Client: The target is an anti-sigma B factor antagonist from Rhodospirillaceae, possibly a single domain of it, and the binder is a nanobody.

Target sequence: MILKQQDNTAVVHLSGALTHTAFGRFNDVLDHMRATGAQSYVLDLAEVPFIDSSGIGMLLMSQEVAEQRECSLTLRCVEPAVWSILEQAHVTELFVLEDGRTSEAA

Starting nanobody: QVQLVESGGGSVQAGGSLRLSCAASGTVYLIRAVGWFRQAPGKEREGVAALRVRSGKTYYADSVKGRFTVSLDNAKNTVYLQMNSLKPEDTALYYCAALFRASRRLLDPNEYQYWGQGTQVTVSA

Folding the sequences together gives this model.
């Protein structure tokens, strides 16, 4: 996990499968989001090849942190397989994709 | 998917009051914010007031601060806009809108995903 901040935007680079085994490391992500003072967050999923229901829950928790800090949250570089899982779970309307559009691969 | 229905619009003399209602149905538990917007003829839609559902925090355009109050009745899934000390420049079609995503710009109409059809407010001099 790598956090970078530029122009009041914090970018978090996620890696590996987002499943229940990632929960401990994802809590570190949430703590860093709370600490940054950013006005917007980007979660970069370029290195995330797979997500399950636990991983969807982790993304939803990141949305809750953004809400508590009154910030926006954007998902970036979502692989087609991961996007398909989000679509089948009917959660895509809960997230902003890069450029503010849904349904397009990067 | 939510449906939003505004009510409470009408005609009133300057200095008067109106209370608008926005009733939400559908997947209302996903709503993170509700905003009130208005559009006068020939003008762009502008944010008036907004409320973060979970924190209860409210936001107002400078032109309405101290005169308008937004509030939420969770039991009825209804957001209200109390409009006091109305002025002719408040005349507009008023819309409520809902947002499912975290956002920092709650008075920006471009942030909102679901919209009602609007209710007319007319304030005569």
């Amino acid at each position: 996990m790598i956090l970078k901040q530029q122009d009041n935007t914090a970018v978090v680079h996620l890696s590996g499968a987002l499943t229940h085994t990632a929960f401990g490391r994802f809590n570190d992500v949430l703590d860093h989001m709370r600490a940054t003072g950013a006005q917007s967050y980007v979660l970069d999923l370029a290195e995330v090849p797979f997500i399950d229901s636990s991983g969807i829950g982790m993304l939803l928790m990141s949305q809750e942190v953004a809400e508590q800090r009154e910030c926006s949250l954007t998902l970036r570089c979502v692989e087609p397989a991961v996007w398909s899982i989000l679509e089948q779970a009917h959660v895509t309307e809960l997230f902003v994709l890069e450029d503010g559009r849904t349904s397009e691969a990067a | 998917q939510v449906q939003l229905v505004e009510s409470g619009g009408g005609s009133v003399q300057a200095g008067g009051s109106l209370r608008l209602s926005c009733a939400a149905s559908g997947t209302v538990y996903l709503i993170r914010a509700v905003g009130w917007f208005r559009q006068a003829p020939g003008k762009e839609r502008e944010g008036v007031a907004a409320l973060r559902v979970r924190s209860g925090k409210t936001y107002y355009a400078d032109s309405v601060k101290g005169r308008f109050t937004v509030s939420l009745d969770n039991a009825k899934n209804t957001v209200y806009l109390q409009m006091n000390s109305l002025k002719p420049e408040d005349t507009a079609l008023y819309y409520c809108a809902a947002l499912f995503r975290a956002s920092r710009r709650l008075l920006d109409p471009n942030e909102y995903q679901y919209w009602g059809q609007g209710t007319q407010v007319t304030v005569s001099a």

How does the starting design sit?

Consultant: All structures and outcomes here are computed, so better and worse reflect predictions rather than measured affinities. Residues are numbered sequentially along each chain, not by an antibody scheme.

The nanobody's Arg32 in CDR1 and Arg52, Arg54 and Lys57 in CDR2 face an acidic patch: the target's helical Glu64 and Glu67, and Glu70 in a loop. CDR3 residues 100 to 104 run from the target's Glu93, Leu94 and Val96, across Gln63 and Ala66, to Cys71 and Gln39. The nanobody's Leu30 also rests on Leu94, while its Gln113 and Tyr114 hydrogen-bond to Glu93.

Client: Each step puts a substitution into the template, the best nanobody so far. Is Tyr59Gly, in CDR2, a gain, a loss or neutral for binding?

Consultant: Neutral, as predicted. Tyr59 hydrogen-bonds to the target's Glu70, whereas glycine makes no steady contact. The bond seems dispensable, perhaps because the nanobody's Arg52 and Lys57 also attend to that glutamate. The starting design remains the template.

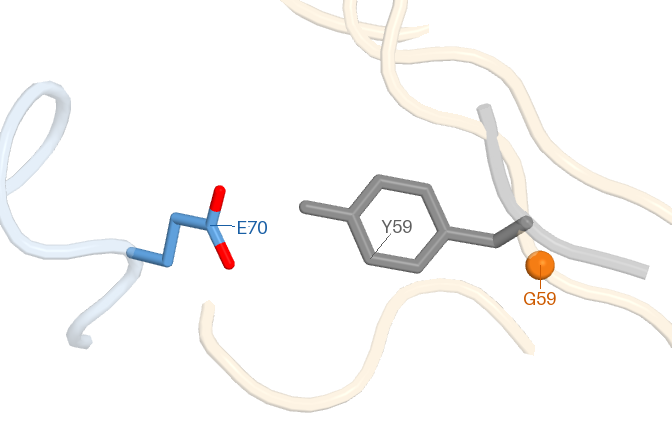
Tyr59Gly beside the target's Glu70, with the old side chain gray, the new one orange and target residues blue in these close-ups. Each close-up shows one of several predicted models, with close polar atoms joined by dashes; the text counts only contacts that most of the models share.

Client: Would you expect Arg104Thr, in CDR3, to destabilise the complex?

Consultant: Yes, it is likely destabilised severely. Arg104 lies against the target's Gln39 and Cys71, but with threonine the nanobody finds no reliable placement. A branch right beside the backbone may suit this part of the loop badly, though there are no contacts to confirm that. Arg104 stays.

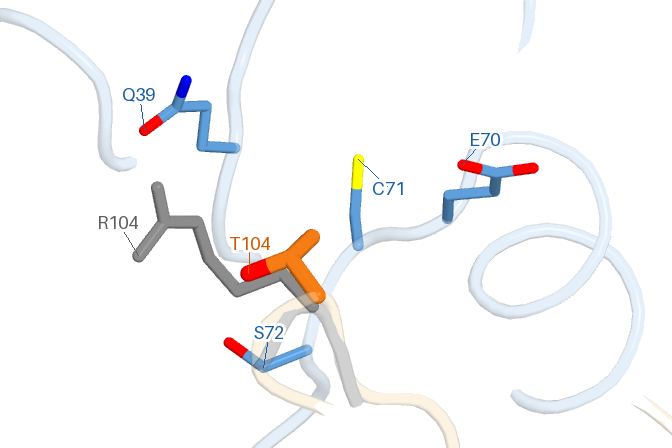
Arg104Thr with the target's Gln39, Glu70, Cys71 and Ser72.

Client: What does Arg101Val, also in CDR3, do to complex formation?

Consultant: Complex formation is predicted to be favoured. Arginine packs against the target's Leu94 and Val96; valine keeps both and adds Phe95. A compact, nonpolar side chain plausibly suits this greasy patch better than a long, charged one. Val101 enters the template.

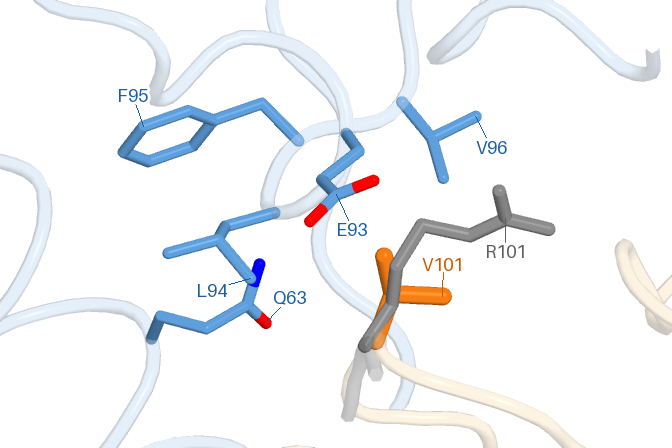
Arg101Val with the target's Gln63, Glu93, Leu94, Phe95 and Val96.

Client: How would you label Arg104Tyr?

Consultant: Predicted neutral. In this template, Arg104 hydrogen-bonds to the target's Gln39, lies against Gln39 and Cys71, and bonds through its backbone to Ser72. Tyrosine rests on Gln39 and Ser72 without those hydrogen bonds. Elsewhere, the nanobody's Phe100 leaves Leu94 and its Gln113 loses a bond to the Glu93 backbone. Arginine's charge appears unnecessary here, but tyrosine offers no advantage and is not kept.

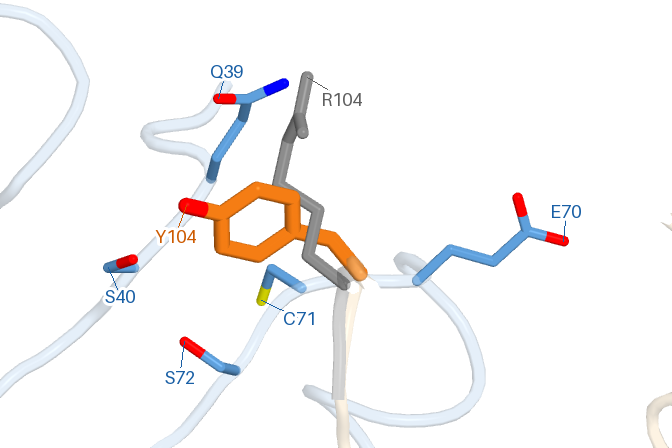
Arg104Tyr with the target's Gln39, Ser40, Glu70, Cys71 and Ser72.

Client: Is Ala102Leu, in CDR3, likely to destabilise the complex?

Consultant: Yes, the predicted damage is large. Ala102 sits against Ala66 and Glu67 on the target's helix, with its backbone hydrogen-bonded to Gln63. Leucine leaves no credible bound arrangement. I infer that the loop lies too close to the helix to admit a bigger side chain, so alanine stays.

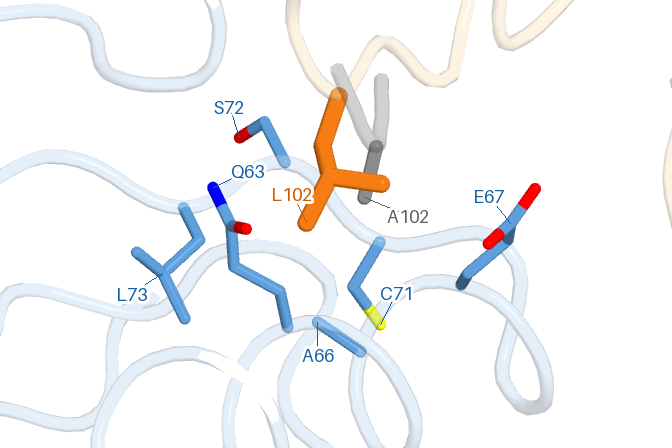
Ala102Leu with the target's Gln63, Ala66, Glu67, Cys71, Ser72 and Leu73.

Client: What is the outlook for Tyr59Met?

Consultant: It is predicted to leave complex formation essentially unaffected. Like glycine, methionine gives up the hydrogen bond to the target's Glu70 and forms no lasting contact instead. Such different replacements behaving alike suggests that the position contributes little. The template keeps tyrosine.

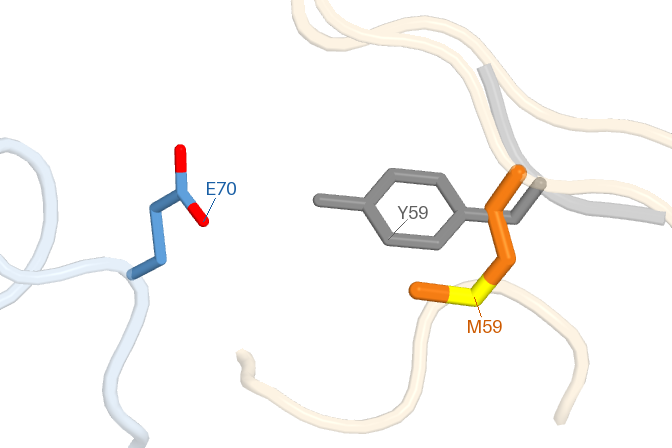
Tyr59Met beside the target's Glu70.

Client: Gain, loss or neutral for Arg54Lys, in CDR2?

Consultant: Neutral in the prediction. Both side chains form a salt bridge with the target's Glu64, so either kind of positive charge seems to serve. This does not tell us whether the charge itself could go. Arg54 is retained.

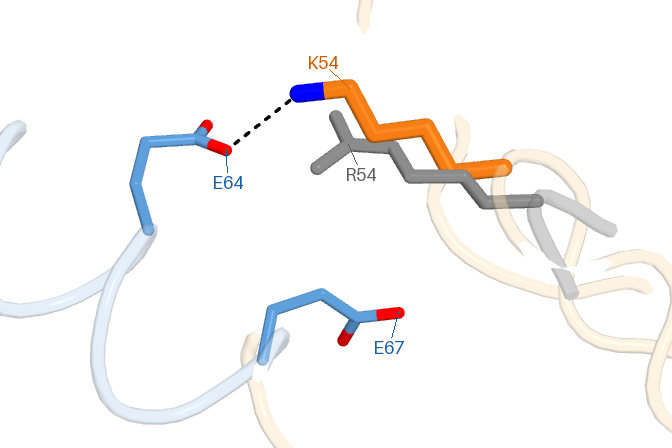
Arg54Lys with the target's Glu64 and Glu67.

Client: Would Arg104Pro destabilise the complex?

Consultant: No, the complex is likely stabilised. Proline gives up arginine's contacts with the target's Gln39 and the backbone bond to Ser72, and nestles against Cys71 and Ser72. Its ring restricts the backbone and may hold CDR3 in a shape that fits, which could outweigh the lost hydrogen bonds. Pro104 joins Val101 in the template.

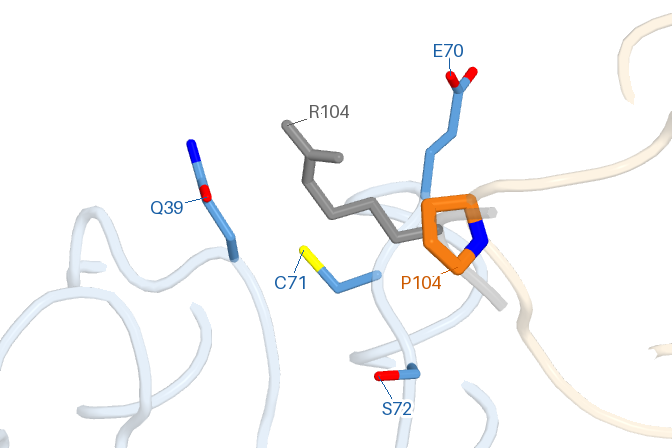
Arg104Pro with the target's Gln39, Glu70, Cys71 and Ser72.

Client: How does complex formation respond to Tyr114Val, at the end of CDR3?

Consultant: It is predicted to be disfavoured. Tyrosine hydrogen-bonds to the target's Glu93, while valine, short and nonpolar, has no steady contact. The nanobody's Gln113 also loses its bond to the Glu93 backbone. A bond from Tyr59 to Glu70 reappears but evidently does not compensate. Tyr114 seems to secure this edge of the interface, and it stays.

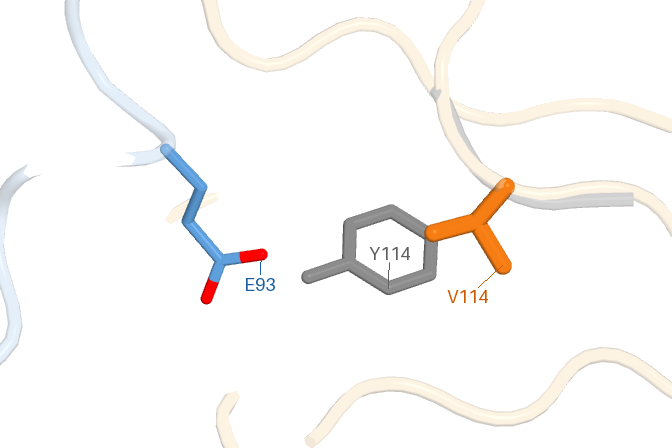
Tyr114Val beside the target's Glu93.

Client: Which label does Pro104His get?

Consultant: Neutral, by prediction. Where proline simply rests on the target's Cys71 and Ser72, histidine packs against Gln39 and Cys71 and hydrogen-bonds to Ser72 and the Gln39 backbone. However, the nanobody's Phe100 loses touch with Leu94, and its Gln113 with the Glu93 backbone. The new bonds may merely offset those losses or proline's rigidity. Proline remains.

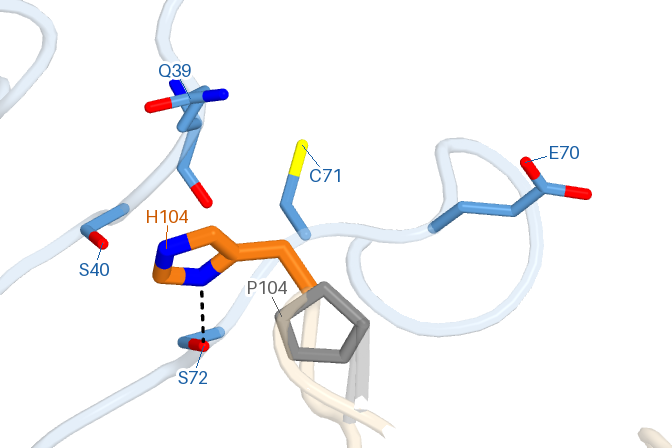
Pro104His with the target's Gln39, Ser40, Glu70, Cys71 and Ser72.

Client: Do you expect Ser103Ile, in CDR3, to destabilise the complex?

Consultant: Yes, it is likely destabilised. Ser103 begins with a backbone hydrogen bond to the target's Cys71, but in this template it only grazes Glu70 and Cys71. Isoleucine brushes those and Ser72 without packing firmly, and the nanobody's Tyr59 regains its bond to Glu70. The contacts explain little; possibly the added nonpolar bulk has nowhere to bury itself. Serine is kept.

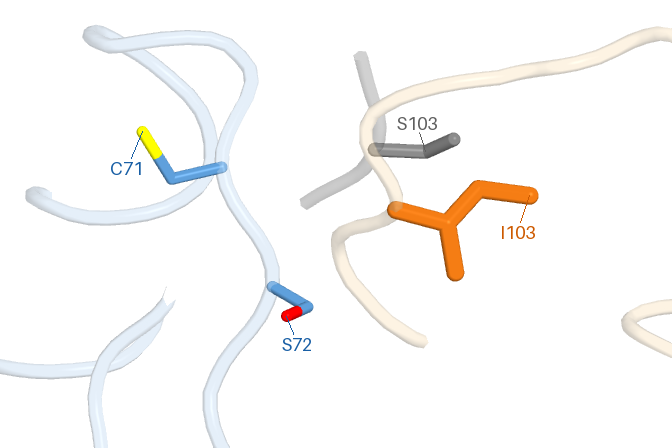
Ser103Ile with the target's Cys71 and Ser72.

Client: What do you predict for Val101Ser?

Consultant: Complex formation is predicted to be strongly disfavoured. Valine's packing on the target's Leu94, Phe95 and Val96 gives way to glancing contact with Gln63, Leu94 and Val96. The nanobody's Arg32 also loses a salt bridge to Glu67, although Tyr59 bonds to Glu70. This patch apparently needs hydrocarbon against it, which valine and even arginine's long stem supply but serine does not. Val101 stays.

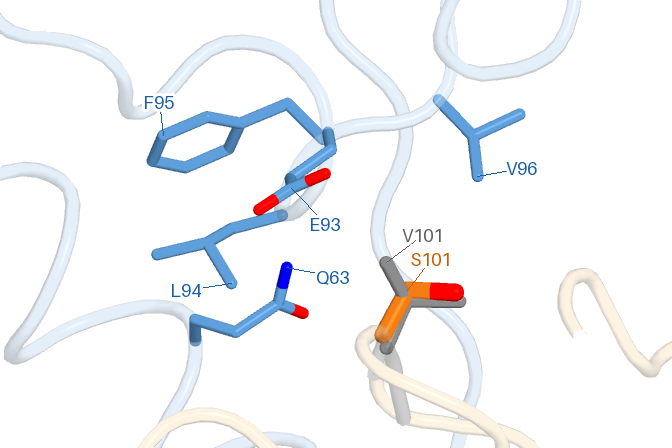
Val101Ser with the target's Gln63, Glu93, Leu94, Phe95 and Val96.

Client: Does Ala102Pro count as a gain, a loss or neutral?

Consultant: A predicted gain. Alanine's backbone hydrogen bond to the target's Gln63 disappears, but proline packs against Gln63 as well as Ala66 and Glu67. The nanobody's Phe100 contact with Leu94 and Gln113 bond to Glu93 also drop away. The compact ring probably fits the helix surface while stiffening the loop. Pro102 goes into the template.

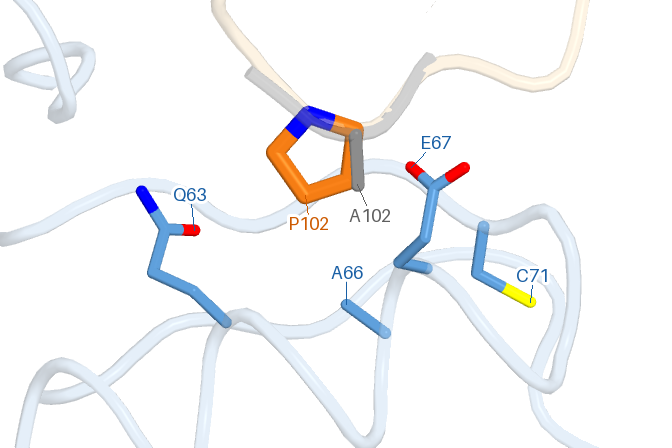
Ala102Pro with the target's Gln63, Ala66, Glu67 and Cys71.

Client: Should I expect Pro102Ile to destabilise the complex?

Consultant: Yes, it is likely destabilised badly. Proline fits against the target's Gln63, Ala66 and Glu67, whereas the isoleucine variant has no dependable docking position. As with leucine, a protruding branched side chain probably crowds the helix. The template is unchanged.

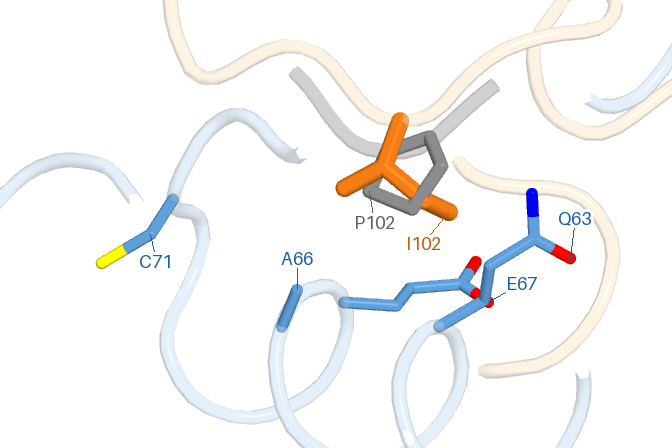
Pro102Ile with the target's Gln63, Ala66, Glu67 and Cys71.

Client: And the effect of Ser103Leu on complex formation?

Consultant: It is predicted to be heavily disfavoured. Serine skims the target's Glu70 and Cys71, and leucine only adds a light touch on Ser72. That does not account for so large a drop, but together with isoleucine it suggests that bulky nonpolar residues suit this part of the loop poorly. Ser103 remains.

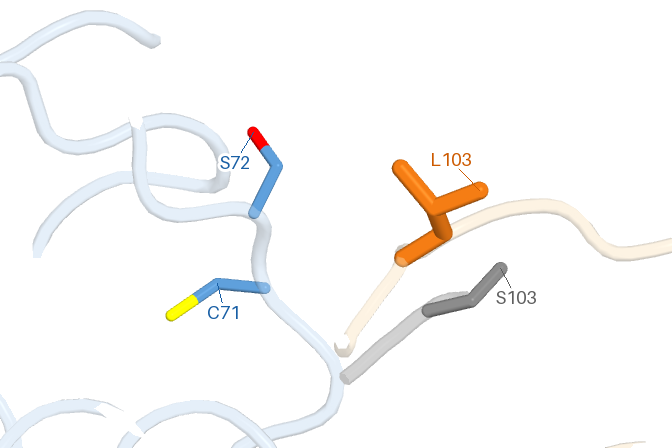
Ser103Leu with the target's Cys71 and Ser72.

Client: How would you classify Phe100Leu, in CDR3?

Consultant: As a predicted gain. Both residues pack against the target's Glu93, so the contacts do not reveal why. A smaller nonpolar side chain may let the loop settle more comfortably, but that is conjecture. Leu100 is carried into the template.

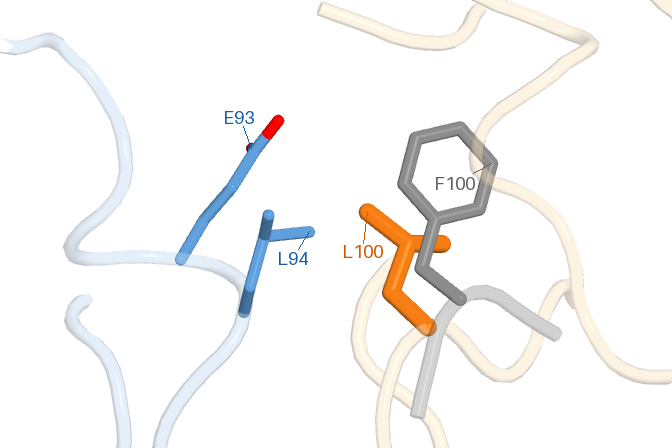
Phe100Leu with the target's Glu93 and Leu94.

Client: Would the complex be destabilised by Pro102Phe?

Consultant: Yes, very substantially in the prediction. Proline's fit against the target's Gln63, Ala66 and Glu67 is lost, and no convincing complex emerges. Phenylalanine follows leucine and isoleucine, strengthening the inference that space here is tight. Proline stays.

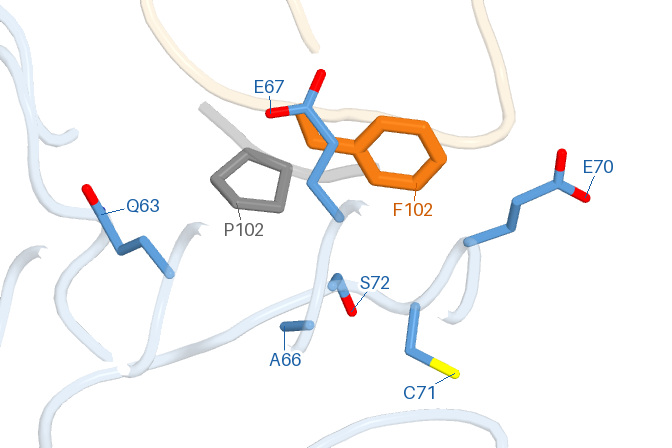
Pro102Phe with the target's Gln63, Ala66, Glu67, Glu70, Cys71 and Ser72.

Client: What happens to complex formation with Arg52Asn, in CDR2?

Consultant: It is predicted to be strongly disfavoured. Arg52 forms salt bridges with the target's Glu67 and Glu70 and lies along Glu70. Asparagine, shorter and uncharged, only hydrogen-bonds to Glu67, and the nanobody's Arg32 stops packing on that residue. On the other side, the nanobody's Gln1 and Gln113 gain bonds to Glu93 and its Val101 regains contact with Phe95, without rescuing the result. A long positive side chain spanning these glutamates seems important, so Arg52 is retained.

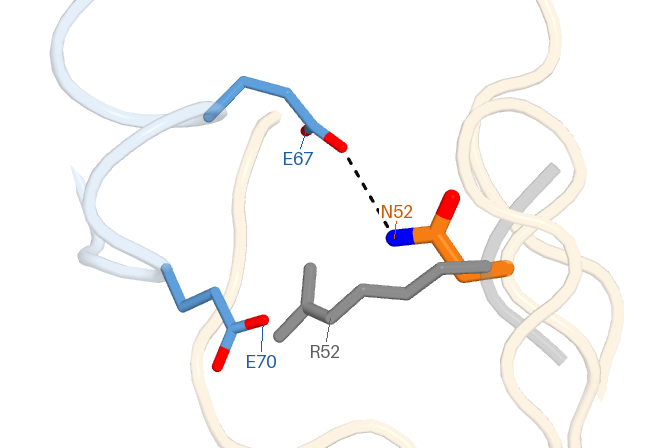
Arg52Asn with the target's Glu67 and Glu70.

Client: What label goes on Pro102Ala?

Consultant: A predicted loss. Alanine keeps the packing on the target's Ala66 and Glu67 but loses Gln63, although the nanobody's Val101 picks up Phe95. This reversal agrees with the earlier comparison: alanine fits, but proline seems to fill the space and hold the loop better. Pro102 stays.

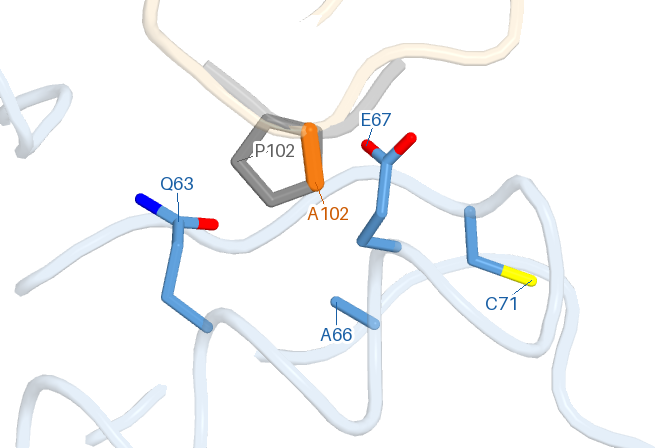
Pro102Ala with the target's Gln63, Ala66, Glu67 and Cys71.

Client: Which design comes out best overall?

Consultant: The one carrying Phe100Leu + Arg101Val + Ala102Pro + Arg104Pro, all in CDR3. It is predicted to bind far better than the starting design, and its interface is modelled with confidence.

Final nanobody: QVQLVESGGGSVQAGGSLRLSCAASGTVYLIRAVGWFRQAPGKEREGVAALRVRSGKTYYADSVKGRFTVSLDNAKNTVYLQMNSLKPEDTALYYCAALLVPSPRLLDPNEYQYWGQGTQVTVSA

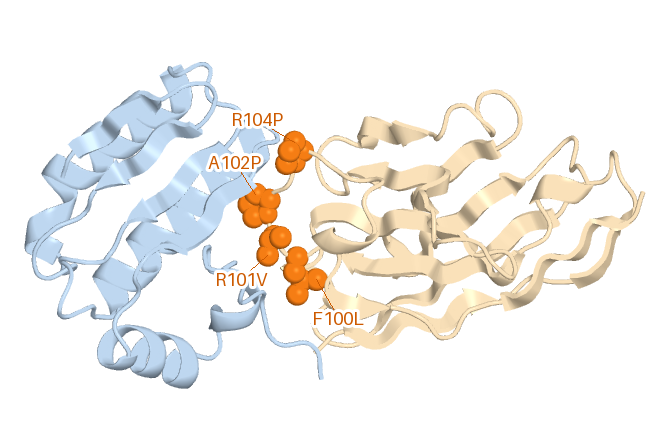
The whole final complex, with the target pale blue, the nanobody pale orange and side chains that differ from the start as orange spheres.

Client: So what does this target want from a binder?

Consultant: The predictions favour positive charges facing its acidic patch, next to a compact and probably stiff CDR3. The nanobody's Arg52 should span the target's Glu67 and Glu70, and position 54 can offer arginine or lysine to Glu64. The nanobody's Arg32 and Lys57 add salt bridges and its Leu30 packs on Leu94, though these positions are untested. Its Tyr59 appears optional.

In CDR3, the predictions favour leucine at 100 against the target's Glu93, a compact nonpolar valine at 101 against Leu94 and Val96, and proline at 102 against Gln63, Ala66 and Glu67. They prefer serine at 103, proline or histidine at 104 beside the target's Cys71 and Ser72, and tyrosine at 114 bonding to Glu93.

They argue against bulky side chains at 102, large nonpolar ones at 103, serine at 101, threonine at 104, and short replacements that give up the reach of Arg52 or Tyr114. Within CDR3, close fit appears to matter more than extra hydrogen bonds.